Q: The target is a DUF222 domain-containing protein from Mycobacterium: MEQLLKRVEKGSQVRGSDDDRVLEELKLHRDATPEGDLRSALAWLCNAQSRITSSPTTAHSREVLLAAYEVKRILATAGGTRR

The starting binder is an antibody Fv: VH: EVQLVESGGGLVQPGGSLRLSCAASGFTFNDYFIHWVRQAPGKGLEWVASISPERGSTYYADSVKGRFTISADTSKNTAYLQMNSLRAEDTAVYYCAREGNFSLDYWGQGTLVTVSS VL: DIQMTQSPSSLSASVGDRVTITCRASQRVYEVDGVAWYQQKPGKAPKLLIYSDTTLQSGVPSRFSGSRSGTDFTLTISSLQPEDFATYYCQQDSPPTLFTFGQGTKVEIK

Where do they meet?

A: Mostly on target helices, around Lys6 to Gln13, Arg51, and Thr58 to Tyr69. Numbering is sequential along each chain. Nothing here has been made or tested; all structures and binding effects are predictions. Each step is compared with the reference, the best design so far.

Q: What does heavy-chain Y32M/F33L do?

A: Predicted affinity is far lower. Tyr32 rests on target Thr58, and Phe33 covers target Ala59, Arg62 and Leu66. The variant has no reliable placement, perhaps because flexible aliphatic side chains replace both rings.

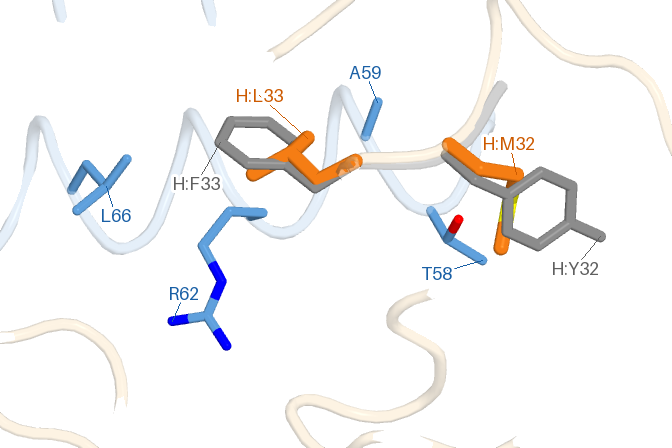
Heavy-chain Y32M/F33L overlaid on the earlier pose by target Thr58, Ala59, Arg62 and Leu66, with old side chains gray, new ones orange and target residues blue. The close-ups each come from a single predicted structure, whose polar contacts are dashed; the text counts only contacts that most of the models share.

Q: And heavy-chain Y59W/F102V with light-chain Y30M?

A: By the model, it is less likely to bind, and its position is uncertain. Three aromatic contacts are disturbed together: Tyr59 with target Leu66, Phe102 with target Gln13, Ser61, Arg62 and Leu65, and Tyr30 with target Glu9 and Leu65.

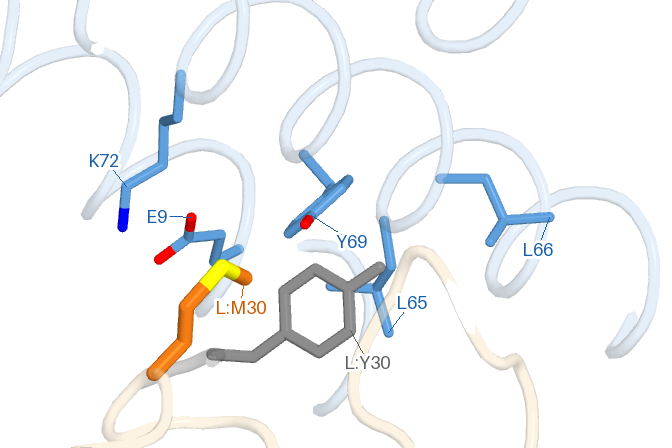
Light-chain Y30M near target Glu9, Leu65, Leu66, Tyr69 and Lys72.

Q: What about heavy-chain Y32H with light-chain L98I?

A: The pair is predicted to be beneficial and becomes the reference. His32 hydrogen-bonds to target Thr58 where tyrosine simply rested, and Ile98 keeps leucine's contact with target Leu66. Heavy-chain Arg55 also gains a hydrogen bond to target Asn47. Either edit could be responsible.

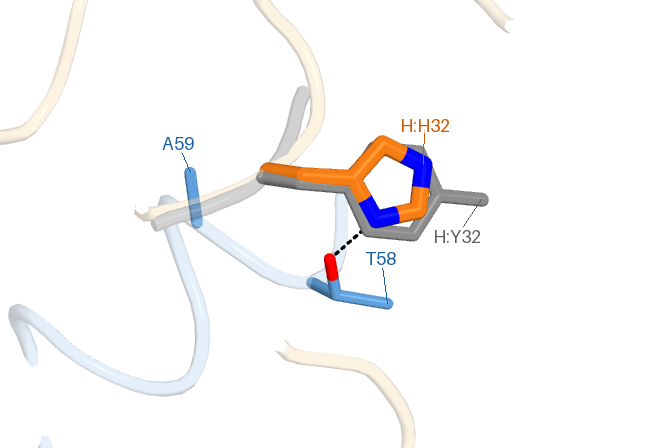
Heavy-chain Y32H beside target Thr58 and Ala59.

Q: Heavy-chain E99I with light-chain V32P?

A: Binding is much less likely, by the model, with no dependable pose. Isoleucine cannot keep Glu99's salt bridge to target Arg62. Val32 lies against target Glu9, Lys10 and Gln13, with a backbone hydrogen bond to the last, an arrangement proline may distort.

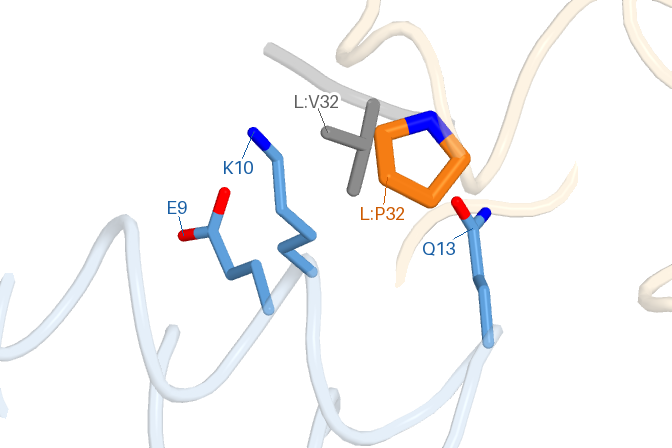
Light-chain V32P overlaid on the earlier pose by target Glu9, Lys10 and Gln13.

Q: How does heavy-chain F33W/R55L fare?

A: It is predicted to be neutral, so the reference stays. Trp33 keeps phenylalanine's contacts and adds a hydrogen bond to target Ala59's backbone. Leu55 gives up arginine's bond to target Asn47 and salt bridge to target Glu63, but removes a positive charge beside target Arg51. Gains and losses may cancel.

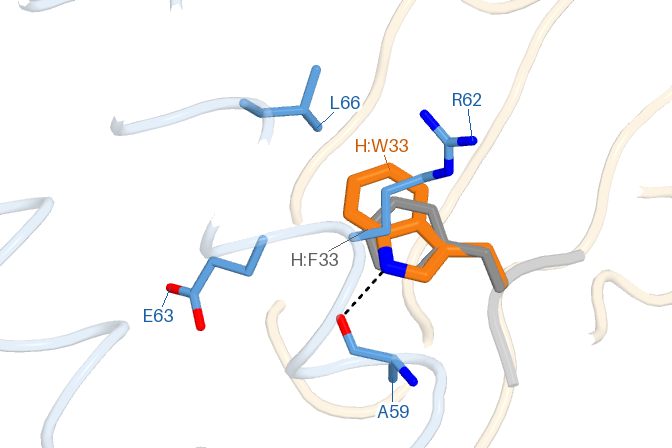
Heavy-chain F33W among target Ala59, Arg62, Glu63 and Leu66.

Q: Heavy-chain E54G with light-chain D93N?

A: Predicted affinity is much lower. Glycine loses Glu54's hydrogen bond to target His60, and Asn93 offers target Arg62 only a hydrogen bond where aspartate forms a salt bridge. Both acids may matter on this basic surface.

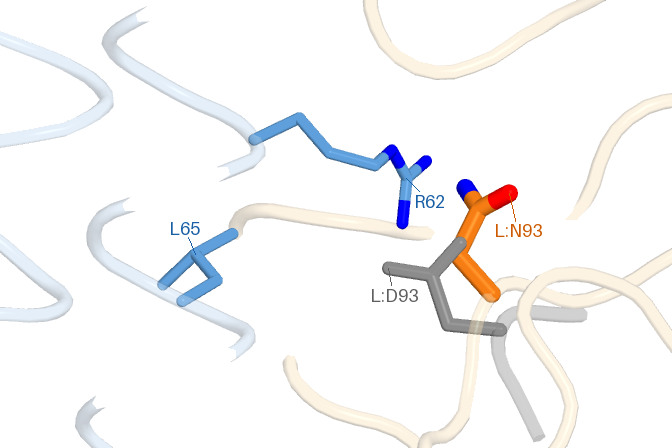
Light-chain D93N near target Arg62 and Leu65.

Q: What happens with heavy-chain E54Q and light-chain E31Y?

A: This is predicted to be deleterious. Gln54 only grazes target His60, while Tyr31 loses glutamate's contact with target Lys6 and its backbone hydrogen bond to target Glu9. Again, two acids near basic residues go together, so their effects cannot be separated.

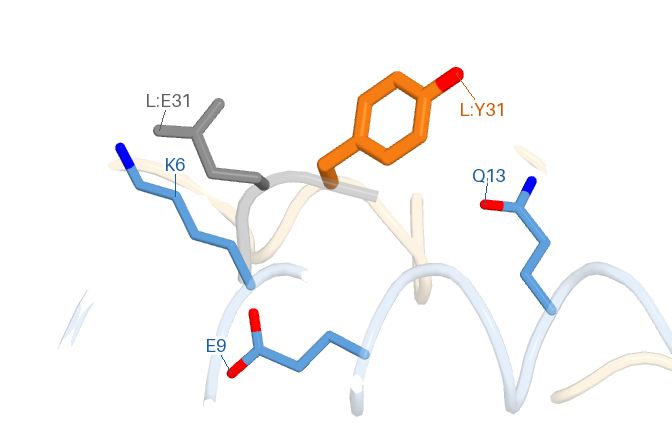
Light-chain E31Y with target Lys6, Glu9 and Gln13.

Q: And heavy-chain R55L/G100Q?

A: The model finds it more likely to bind, making it the reference. Leu55 lies against target Arg51 and Glu63, plausibly trading arginine's polar bonds for less repulsion. Gln100 brushes target Thr58, where glycine has no steady contact, though heavy-chain Asp31 and His32 lose their hydrogen bonds to that threonine. R55L was also in a neutral pair, so it cannot take sole credit.

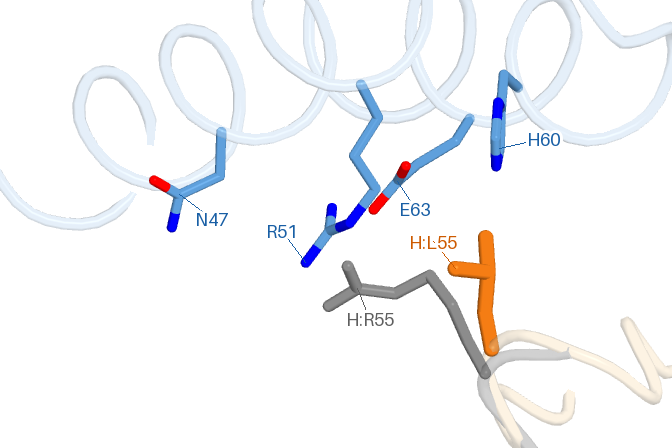
Heavy-chain R55L among target Asn47, Arg51, His60 and Glu63.

Q: Heavy-chain F33Y with light-chain T55N?

A: Predicted affinity is about the same, and neither is kept. Tyr33 retains target Ala59 and Arg62 but loses Leu66. Light-chain position 55 has no steady target contact either way.

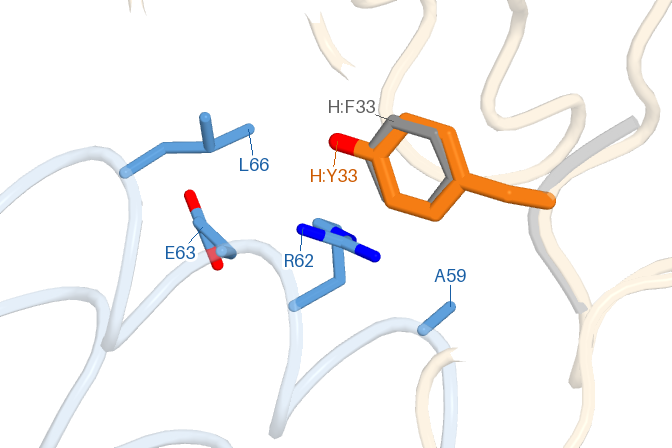
Heavy-chain F33Y near target Ala59, Arg62, Glu63 and Leu66.

Q: What of heavy-chain S52T/L55F/F102A?

A: It is predicted to be strongly deleterious, leaving the pose unresolved. Ser52 only skims target Ala59, and Leu55 meets target Arg51 and Glu63. Phe102 spans target Ser12, Gln13, Ser61, Arg62 and Leu65, so shrinking it may leave a cavity, though the added bulk elsewhere could also interfere.

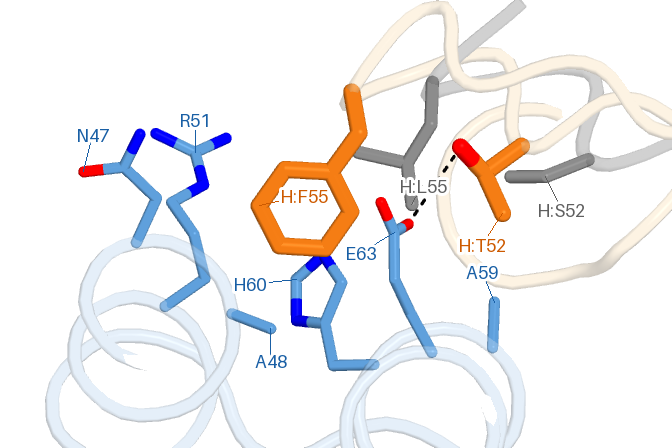
Heavy-chain S52T/L55F by target Asn47, Ala48, Arg51, Ala59, His60 and Glu63.

Q: Heavy-chain H32S with light-chain F99W?

A: The variant is far less likely to bind, by the model, which cannot place it reliably. Serine may be too short to replace His32 against target Thr58, and tryptophan may crowd target Arg62 where Phe99 fits.

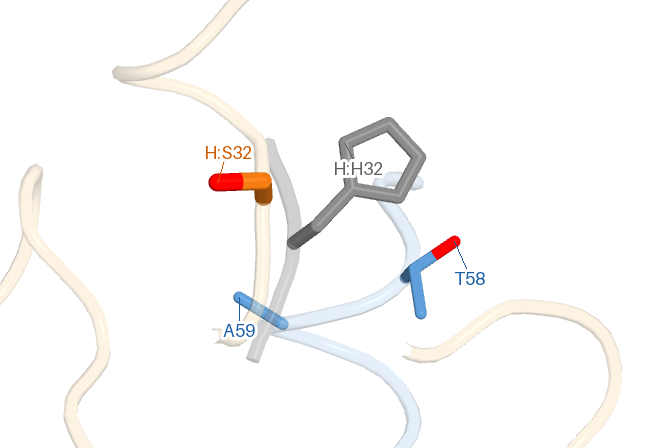
Heavy-chain H32S beside target Thr58 and Ala59.

Q: How about heavy-chain N30S/Q100E?

A: The predicted effect is neutral, and the reference stands. Before and after, position 30 only grazes target Ala59 and position 100 target Thr58, which may explain the tolerance.

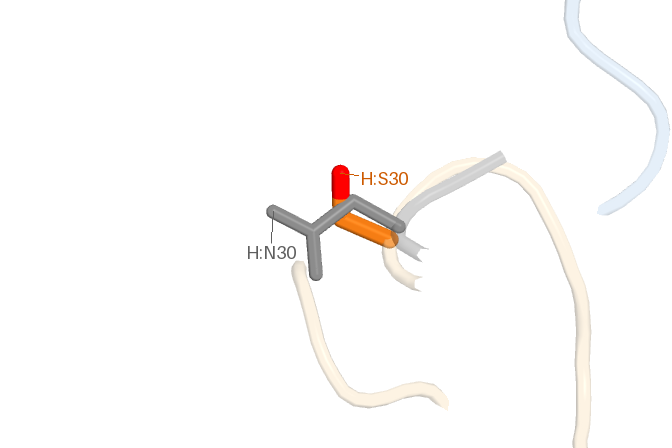
Heavy-chain N30S, with no target residue close enough to draw.

Q: And heavy-chain F33Y/E99N?

A: Predicted affinity is far lower, with no trustworthy pose. Tyrosine replaces the ring over target Ala59, Arg62 and Leu66, and asparagine removes Glu99's salt bridge to target Arg62. Since F33Y was tolerated earlier, E99N is the likelier cause.

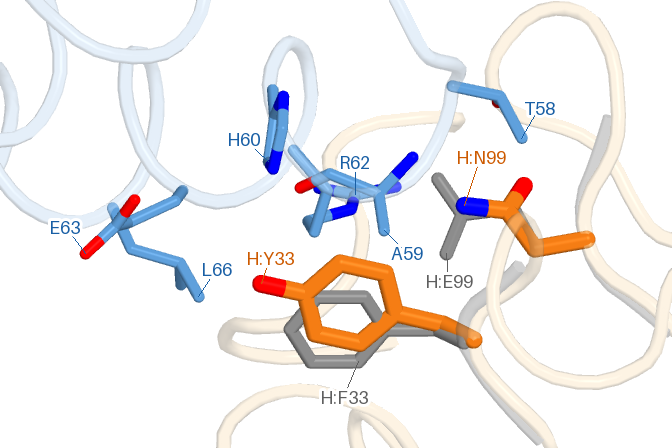
Heavy-chain F33Y/E99N overlaid on the earlier pose by target Thr58, Ala59, His60, Arg62, Glu63 and Leu66.

Q: Heavy-chain F33W/N101D with light-chain G34S?

A: Predicted affinity is higher, and this becomes the reference. Trp33 again keeps phenylalanine's contacts and hydrogen-bonds to target Ala59's backbone. Where Asn101 only brushes target Thr58, Asp101 makes a backbone hydrogen bond to it and a salt bridge to target Arg15. Position 34 has no steady contact as glycine or serine. The new bonds plausibly help, but no edit is isolated.

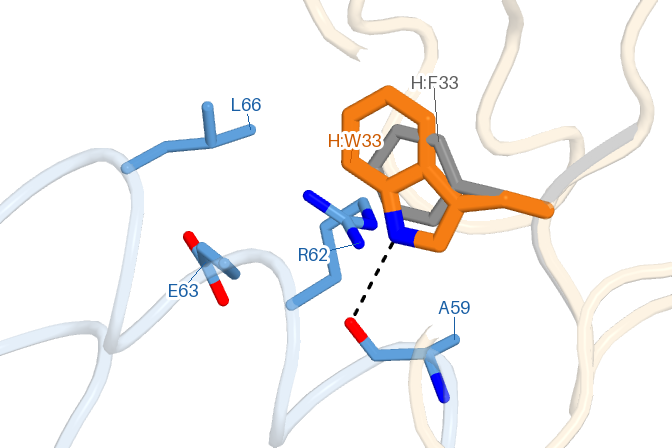
Heavy-chain F33W with target Ala59, Arg62, Glu63 and Leu66.

Q: What does light-chain Y30R/D33V/P95R do?

A: It is predicted to be highly deleterious. Arg30 loses tyrosine's contacts with target Leu65 and Tyr69. Val33 reaches target Leu65 but lacks Asp33's backbone hydrogen bond to target Gln13. Arg95, like proline, meets target Tyr69. Adding positive charge and removing an acid may also suit this basic site poorly.

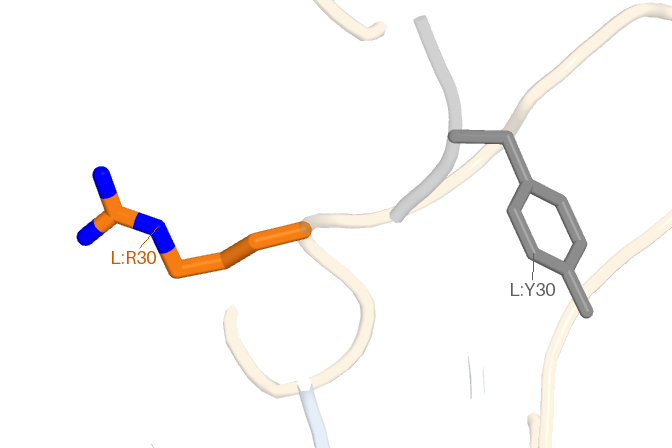
Light-chain Y30R, with the old binder overlaid on the new pose and no target residue close enough to draw.

Q: Which design is best overall?

A: The one carrying heavy-chain Y32H/F33W/R55L/G100Q/N101D and light-chain G34S/L98I. Its modelled interface is confident, and its predicted affinity is far higher than the start's: VH: EVQLVESGGGLVQPGGSLRLSCAASGFTFNDHWIHWVRQAPGKGLEWVASISPELGSTYYADSVKGRFTISADTSKNTAYLQMNSLRAEDTAVYYCAREQDFSLDYWGQGTLVTVSS VL: DIQMTQSPSSLSASVGDRVTITCRASQRVYEVDSVAWYQQKPGKAPKLLIYSDTTLQSGVPSRFSGSRSGTDFTLTISSLQPEDFATYYCQQDSPPTIFTFGQGTKVEIK

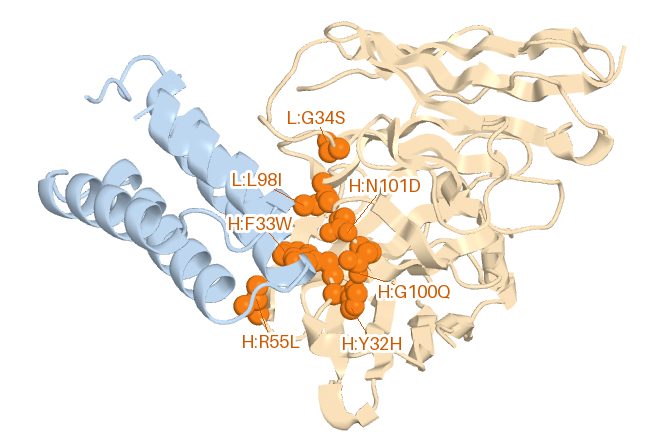
The final complex, with the target pale blue, the binder pale orange and side chains differing from the start as orange spheres.

Q: What does this target want from a binder?

A: The predictions favor acids facing its basic residues: heavy-chain Glu99 and light-chain Asp93 at target Arg62, heavy-chain Asp101 at target Arg15, heavy-chain Glu54 at target His60, and light-chain Glu31 near target Lys6 and Lys10.

They also favor rings against the helices: heavy-chain His32 on target Thr58, heavy-chain Trp33 over target Ala59, Arg62 and Leu66, heavy-chain Phe102 between target Gln13 and Leu65, and light-chain Tyr30 on target Leu65 and Tyr69. Aliphatic side chains appear to suit heavy-chain 55, beside target Arg51, and light-chain 98, on target Leu66.

Although these lessons come from combined edits, the predictions argue against neutralizing those acids, replacing those rings with non-aromatic side chains, or putting proline or arginines into the light-chain contact loops.